# Tuning a minibinder against a bacterial DUF2271 domain

The target is a bacterial DUF2271 domain-containing protein. The site is a surface made mostly of loops, with contributions from neighbouring helices and strands, and the binder is a helical, 76-residue miniprotein.

Target sequence: MGKVEISFPFARQAGVASNQFAVWIEDKEGTLVKTLFVTDFTAQGGYHSRKEALAAWVQRSNPAGAPAGDIDEVSGATPPSGNLTYTWDCADQNGNPVSGGEYRFFVEGTLFWESNVLYSGTIAVGETQESPVTATAEYSSEDEKNKDMIGPVEAVYLP

Starting binder: SPDLRALIPRVAALLREEKVKEAYAAAKAFYEKHPDDPIGKKIYQHAMILLEFEDFEGPAQRQEARDQALAELARQ

Here is the predicted structure of the unmutated complex.
């Protein structure tokens, strides 16, 4: 079974800023397959006090209902600025290999309070050739502040 | 408003003393009474992020954020 690498530049925003993001995989029906990374504030329940923090990830993953260890395994401190790469081994949250076919990858960032960006794309698993994809971005707000925190987001299937 | 004019110097003093929990509590109390005040909302938003930073950010980001919040208060 191959791997999917999801890569993007991350520019840590200075001062009073959210700097939160999550990276995850869904199947083609929109069901969570696996969270690859989530920043600690939201992972540890910050969405209870700031409802817009990584709102799509919270909705899709239901972290309040997840086994306690599952979120801890994939959470971490907000990294420094740089080019980030997150690797999906084409297994679900239980470590079982997934079926070949199309999956959806996501990167969500909280730019400031209600302002989020959601990058997404479709990647084919089980191909014999590398399969690069550039994600499309959707913004929740017209606010231009902190818009350069994440992106562009690229994914590639590596057989 | 008289409540906002009292809030601003109180939050500024608390932030200079690095009393982020107390600054947050004061800003939250104002926001609950005056949720439509845009200046109070901004003070509350900044105070909440500063409080979040106590557990999740390092000293450099915390200092930058406190300095920005103080500068914003001074402009009011």
């Amino acid at each position: 079974m191959g791997k999917v690498e999801i890569s993007f530049p991350f520019a840590r925003q200075a001062g009073v800023a959210s700097n939160q993001f999550a990276v995850w995989i869904e199947d083609k029906e929109g069901t969570l397959v696996k969270t690859l990374f989530v920043t600690d504030f939201t992972a540890q329940g910050g969405y209870h006090s700031r409802k817009e923090a990584l709102a799509a990830w919270v909705q899709r993953s239901n972290p309040a209902g997840a086994p306690a260890g599952d979120i801890d395994e994939v959470s971490g401190a907000t990294p420094p600025s740089g080019n980030l790469t997150y690797t999906w081994d084409c297994a679900d949250q239980n470590g079982n290999p997934v079926s070949g076919g199309e999956y959806r990858f996501f990167v969500e960032g909280t730019l400031f309070w209600e302002s989020n960006v959601l990058y997404s794309g479709t990647i084919a698993v089980g191909e014999t050739q590398e399969s690069p994809v550039t994600a499309t971005a959707e913004y929740s707000s017209e606010d231009e502040k902190n818009k350069d925190m994440i992106g562009p987001v690229e994914a590639v299937y590596l057989p | 408003s008289p409540d906002l004019r009292a809030l601003i110097p109180r939050v500024a003093a608390l932030l200079r003393e690095e009393k982020v929990k107390e600054a947050y509590a004061a800003a939250k109390a104002f926001y609950e009474k005056h949720p439509d005040d845009p200046i109070g909302k901004k003070i509350y938003q900044h105070a909440m992020i500063l409080l979040e930073f106590e557990d999740f950010e390092g000293p450099a980001q915390r200092q930058e954020a406190r300095d920005q919040a103080l500068a914003e208060l001074a402009r009011q």

In the starting complex, binder helix 3 lies across target V16, F112, W113, R50 and F41. The loop after it reaches target R12, and helix 4 runs beside target G15 and V16.

All structures and binding effects here come from a computer model of the interface, not from measurement. Every substitution is in the binder. Each variant is compared with the parent sequence, meaning the best design so far, and its substitutions carry forward only if it scores higher.

## 1. E52->A

Binder E52, on helix 3, rests against target F41 and forms a salt bridge with target R50. With E52->A, predicted affinity is far lower, and the model cannot place the binder reliably. Alanine has neither the charge nor the reach of glutamate, so this probably removes an anchor.

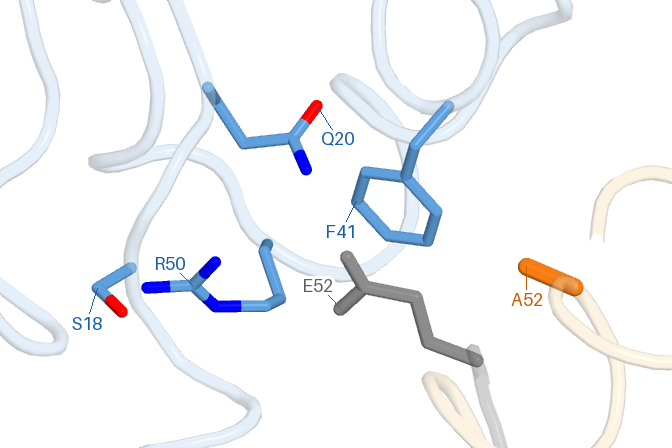
E52->A near target S18, Q20, F41 and R50, with the old side chain gray, the new one orange and target residues blue. Throughout, dashed lines are the polar contacts of just the one model drawn; only those that persist from model to model count as bonds in the text.

## 2. E57->L

E57->L changes the binder loop residue that pairs with target R12. The variant scores far below the parent sequence and has no dependable binding mode. In this background the salt bridge seems to help hold the loop, and leucine by itself does not compensate.

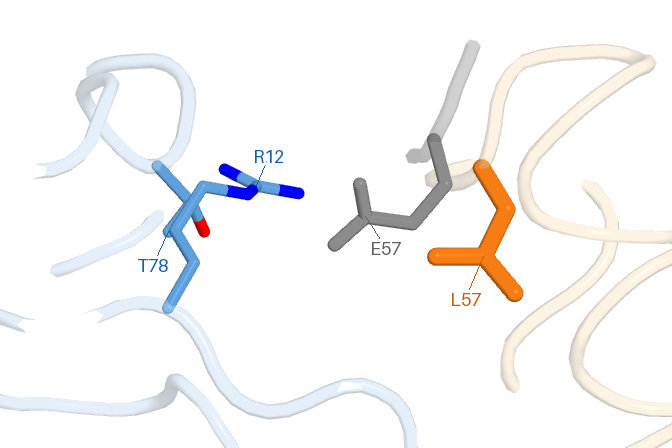
E57->L beside target R12 and T78.

## 3. E52->Q, E57->D

These conservative substitutions alter the binder's partners for target R50 and R12, respectively. Predicted affinity is much lower. D57 keeps the salt bridge, while Q52 still touches target F41 and hydrogen-bonds to R50 and the S18 backbone. Binder E64 loses its bond to the target G15 backbone. The missing charge at 52 is a plausible cause, though the shorter aspartate may contribute.

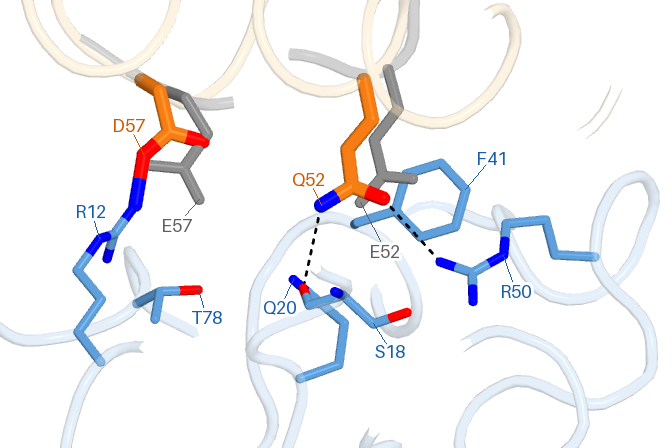
E52->Q and E57->D with target R12, S18, Q20, F41 and R50.

## 4. E52->V, A65->V

E52->V replaces the glutamate at target F41 and R50, and A65->V enlarges a helix 4 residue lying against target G15 and V16. Together they score far below the parent sequence, with no trustworthy placement. Valine cannot pair with arginine and may also crowd the target loop at 65, but the effects cannot be separated.

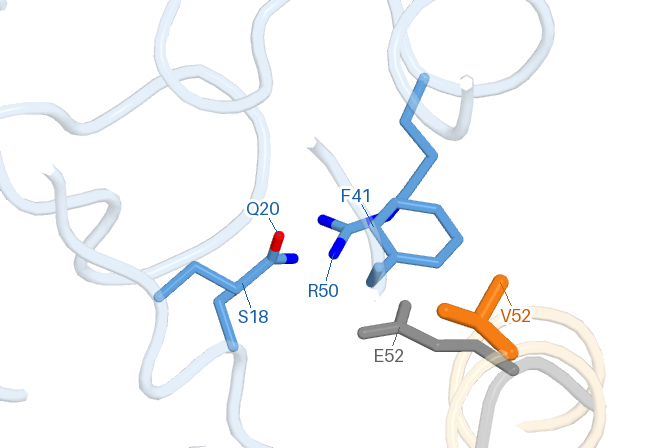
E52->V near target S18, Q20, F41 and R50, with the variant laid onto the earlier design's pose.

## 5. Q45->Y, M48->N, E52->Y

Along binder helix 3, Q45 touches target W113, M48 touches R50 and W113, and E52 meets F41 and R50. With Q45->Y, M48->N and E52->Y, predicted affinity drops steeply and the complex becomes uncertain. Losing the glutamate could be enough, and asparagine is probably a poorer partner than methionine for tryptophan.

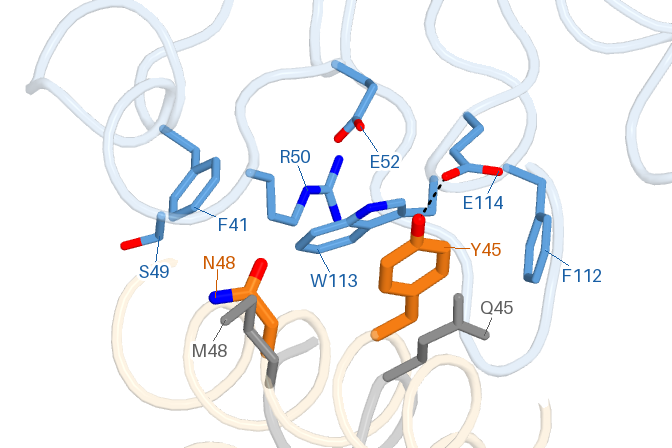
Q45->Y and M48->N near target F41, R50, F112 and W113.

## 6. A65->G

A65->G removes the binder methyl group that sits against target G15 and V16. This variant scores above the parent sequence and replaces it. G65 only grazes those residues, but binder F53 now contacts target V16 and A17, and binder E52 gains a hydrogen bond to target S18. Glycine usually costs helix stability, yet here the extra room may let the binder settle closer.

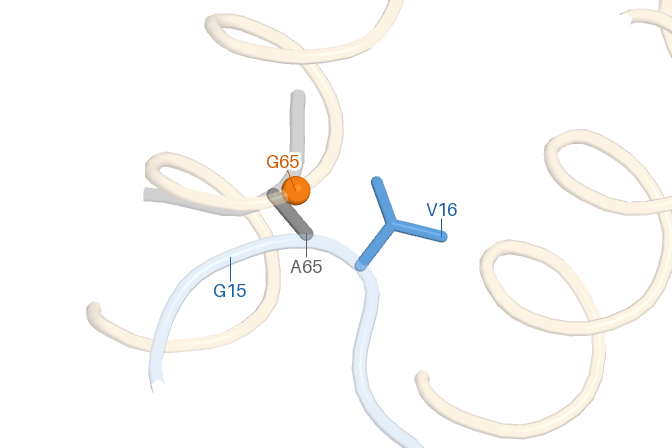
A65->G beside target G15 and V16.

## 7. F56->D, E57->L

Binder F56, at the end of helix 3, covers target D40, F41 and Q44, and its neighbour E57 pairs with target R12. Combining F56->D with E57->L gives a far lower predicted affinity and no reliable pose. Giving up the ring and the salt bridge together, with nothing else changed, probably leaves this end poorly held.

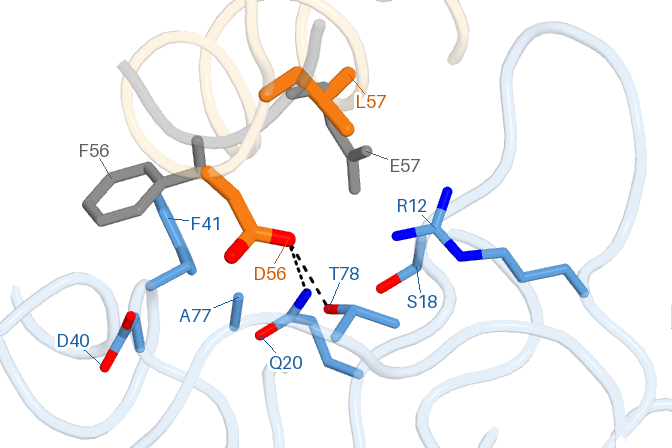
F56->D and E57->L near target R12, D40, F41 and T78.

## 8. Q45->L, I49->E

Binder Q45 contacts target F112 and W113, while I49 touches both of those and V16. The variant carrying Q45->L and I49->E scores far below the parent sequence, and its position on the target is unresolved. A carboxylate among three hydrophobic side chains is the likelier problem, since burying a charge is costly.

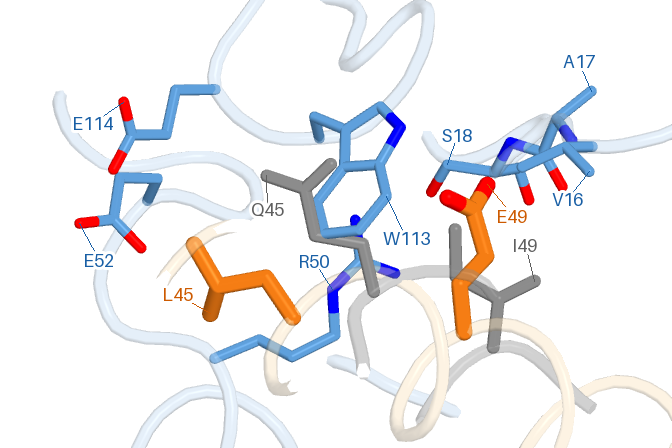
I49->E and Q45->L near target V16, A17, S18 and W113.

## 9. F56->L

F56->L puts a smaller hydrophobic side chain where the binder's ring covers target D40, F41 and Q44. Predicted affinity is much lower. L56 reaches only F41. Binder E52 also loses its bond to target S18, and binder F53 shifts from target V16 to G15. Leucine apparently covers too little of this patch and offers no polar side-chain bonds in exchange.

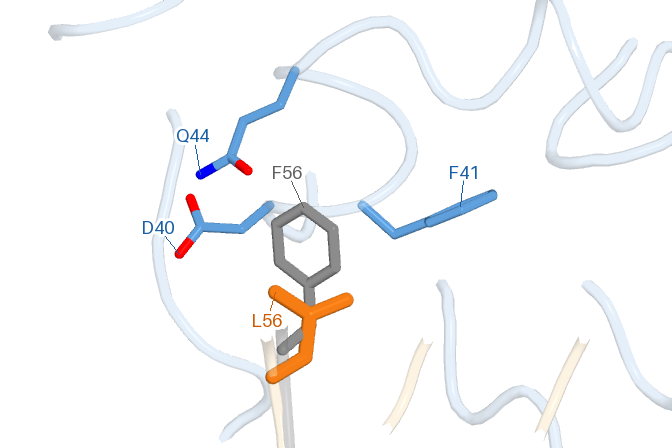
F56->L with target D40, F41 and Q44.

## 10. H46->M, L50->F, Q68->Y

All three binder positions border target V16. H46 touches it and F112, L50 just brushes it, and Q68 contacts both its side chain and, by a hydrogen bond, its backbone. H46->M, L50->F and Q68->Y together score far below the parent sequence.

Each new side chain touches V16, and binder K41 gains a salt bridge to target E114. However, the backbone bonds from binder 68 and E64 disappear, as does the contact between 46 and target F112. Added bulk seems a poor trade for those bonds.

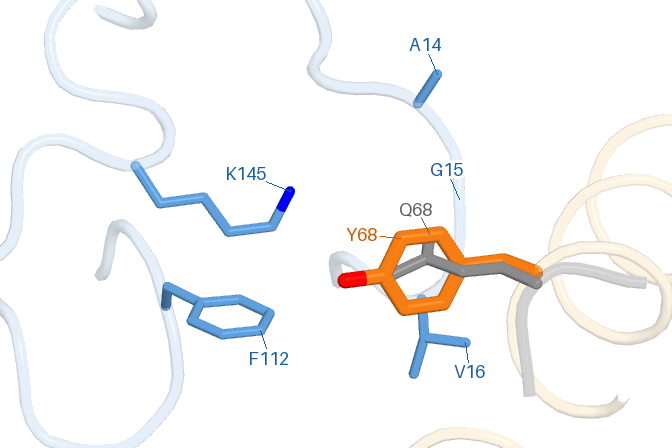
Q68->Y near target A14, G15 and V16.

## 11. Q45->H, F56->Y, Q68->N

Binder Q45 lies against target F112 and W113, F56 against D40, F41 and Q44, and Q68 bonds to the V16 backbone. With Q45->H, F56->Y and Q68->N, predicted affinity is lower. Y56 keeps the ring's contacts, and H45 touches target W113 and E114. The shorter N68 touches target G15 without bonding to V16, and binder E64 loses its G15 bond. Weaker attachment of helix 4 may be responsible.

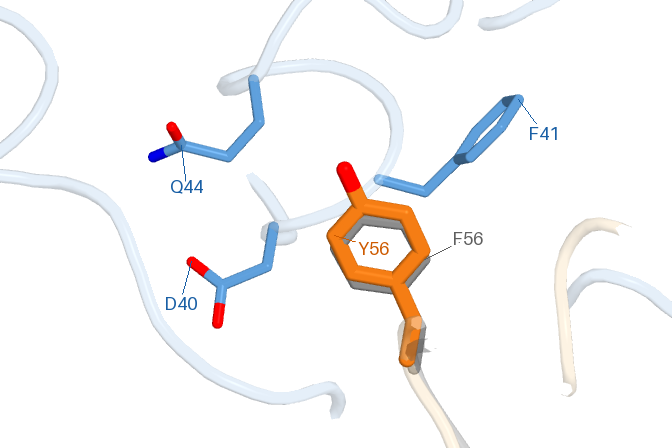
F56->Y with target D40, F41 and Q44.

## 12. I49->K, F56->M

I49->K changes the binder residue nestled among target V16, F112 and W113, and F56->M changes the one covering D40, F41 and Q44. The pair scores far below the parent sequence, leaving no credible docked structure. Both charges have now been tried at 49, which suggests a nonpolar preference, although neither was tested alone.

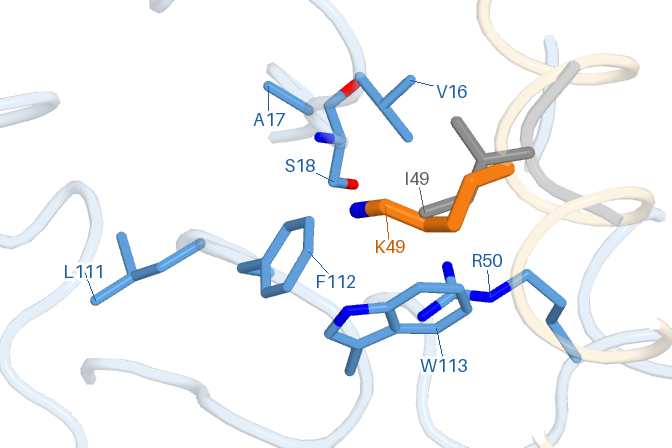
I49->K near target V16, F112 and W113.

## 13. E52->Q, E64->D

Binder E52 contacts target S18, F41 and R50, while E64 hydrogen-bonds to the target G15 backbone. Predicted affinity is lower with E52->Q and E64->D. Q52 stays against F41, but loses the S18 bond and makes only a neutral hydrogen bond to R50. D64 scarcely reaches target A14 and G15. Charge probably matters at 52 and length at 64.

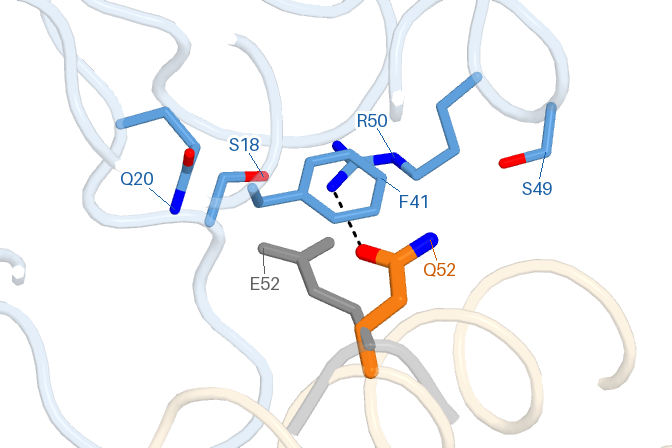
E52->Q with target S18, Q20, F41 and R50.

## 14. H46->F, F53->T, E57->R

Binder H46 touches target V16 and F112, F53 touches V16 and A17, and E57 pairs with R12. H46->F, F53->T and E57->R leave the variant scoring far below the parent sequence, without a settled pose. Arginine facing arginine should repel, and threonine offers less nonpolar surface, so there are several possible causes.

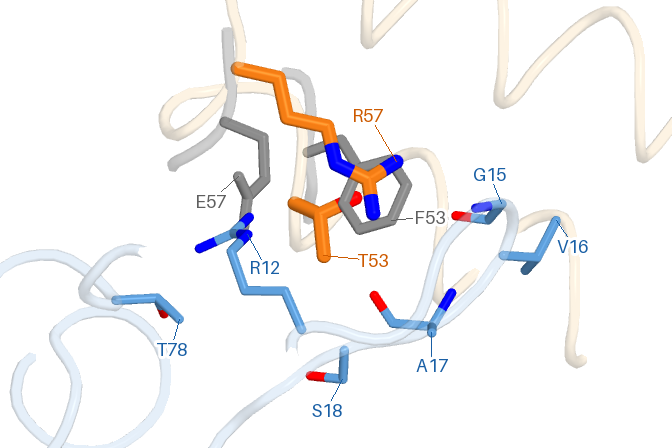
E57->R and F53->T near target R12, V16 and A17, with the variant laid onto the earlier design's pose.

## 15. E52->S, Q61->F

E52->S shortens the binder residue contacting target S18, F41 and R50, while Q61->F replaces a helix 4 residue bonded to the target G15 backbone. Predicted affinity falls sharply, and the model finds no convincing arrangement. Losing the R50 salt bridge could explain this, so it says little about phenylalanine at 61.

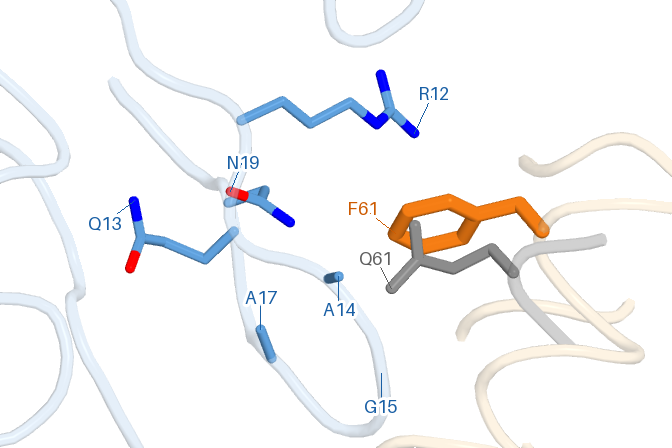
Q61->F near target R12, Q13, A14 and G15.

## 16. K41->E

K41->E reverses the charge of a binder helix 3 residue with no consistent target contact. It scores below the parent sequence. E41 makes no lasting contact either, but the binder loses the E52 bond to target S18 and the F53 contact with target A17. Direct contacts do not explain this, though repulsion from nearby target E114 is possible.

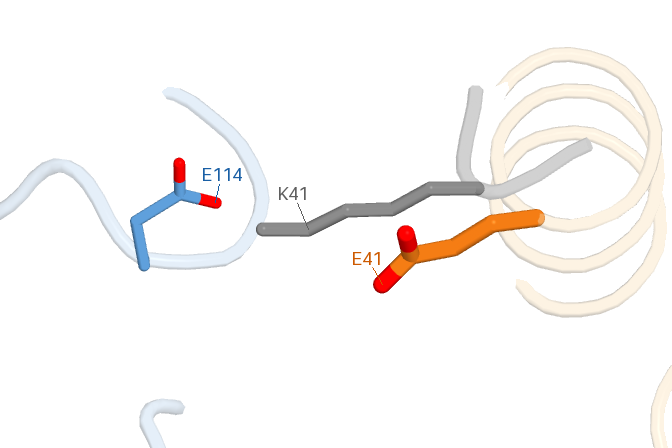
K41->E and target E114.

## 17. F56->D, Q61->E

Binder F56 covers target D40, F41 and Q44, and Q61 bonds to the target G15 backbone. With F56->D and Q61->E, predicted affinity is higher, and both substitutions join the parent sequence.

D56 hydrogen-bonds to the backbone of target D40 and F41, despite the like charge on D40, and its own backbone bonds to that of target T78. E61 lies against target R12. Binder Y44 gains contact with target W113, and binder E52 trades its target S18 bond for one to Q20.

Backbone hydrogen bonds apparently can replace ring packing here. F56->D also appeared in variant 7, but this time binder E57 remains and a second acid sits near R12. Neither substitution can be credited alone.

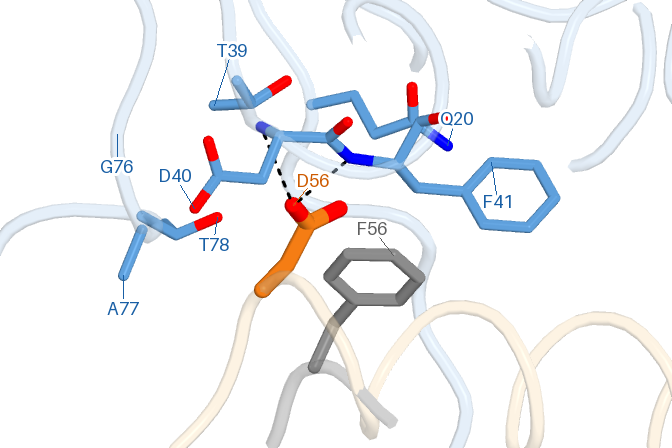
F56->D with target T39, D40, F41 and T78.

## 18. A69->E

Binder A69, on helix 4, only skims target V16. After A69->E, the design scores far below the parent sequence and cannot be positioned with confidence. A longer, charged side chain probably fits badly beside that valine, so even a marginal contact can restrict what a position accepts.

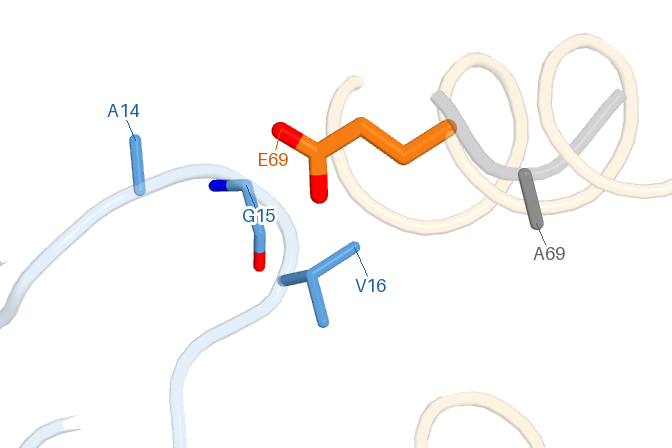
A69->E near target A14, G15 and V16.

## 19. F53->M, D55->Y, E57->L

Binder F53 touches target A17, D55 lies against D40 and F41, and E57 pairs with R12. The variant with F53->M, D55->Y and E57->L scores above the parent sequence, and all three are kept.

M53 reaches target V16 and A17. Y55 covers target D40, F41 and Q44, the patch once occupied by binder F56, and removes a negative charge beside D40. L57 fits against target R12, N19 and T78, while binder E52 regains its bond to target S18.

Leucine at 57 accompanied large drops in variants 2 and 7. The difference may be binder E61, which now supplies the salt bridge to target R12, although no variant isolates that effect.

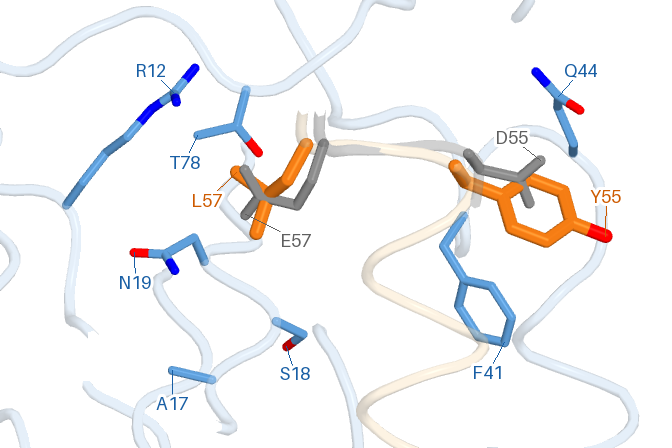
D55->Y and E57->L with target R12, N19, F41, Q44 and T78.

## The resulting design

Variant 19 is the best overall. It carries F53->M, D55->Y, F56->D, E57->L, Q61->E and A65->G, has a confidently modelled interface, and scores far above the starting binder.

Final sequence: SPDLRALIPRVAALLREEKVKEAYAAAKAFYEKHPDDPIGKKIYQHAMILLEMEYDLGPAERQEGRDQALAELARQ

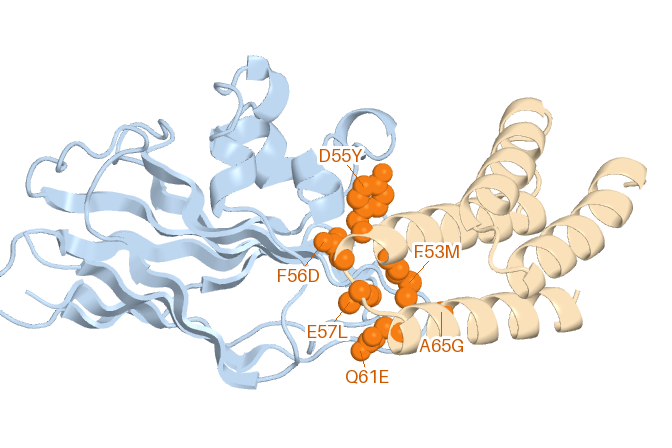
The final complex, with the target pale blue, the binder pale orange and side chains that differ from the start as orange spheres.

## What this target wants

The predictions favor glutamate at binder 52, pairing with target R50 and hydrogen-bonding to S18 and Q20. Every variant replacing it scores lower. Target V16, F112 and W113 appear to want nonpolar contact, supplied mainly by binder I49, with M48, M53 and residues 44 to 46 around it.

At target D40, F41 and Q44, the favored arrangement is an aromatic ring at binder 55 plus an aspartate at 56 that bonds to backbone. Target R12 has an acidic partner in every parent sequence, and leucine at binder 57 does well only in the design with glutamate at 61.

Along target G15 and V16, the predictions favor glycine at binder 65, alanine at 69, and the reach of E64 and Q68 for backbone hydrogen bonds. They argue against acids at binder 41 and 69, leucine at 56 and, less certainly, any charge at 49. Removing a salt bridge or ring contact looks costly unless another interaction takes its place.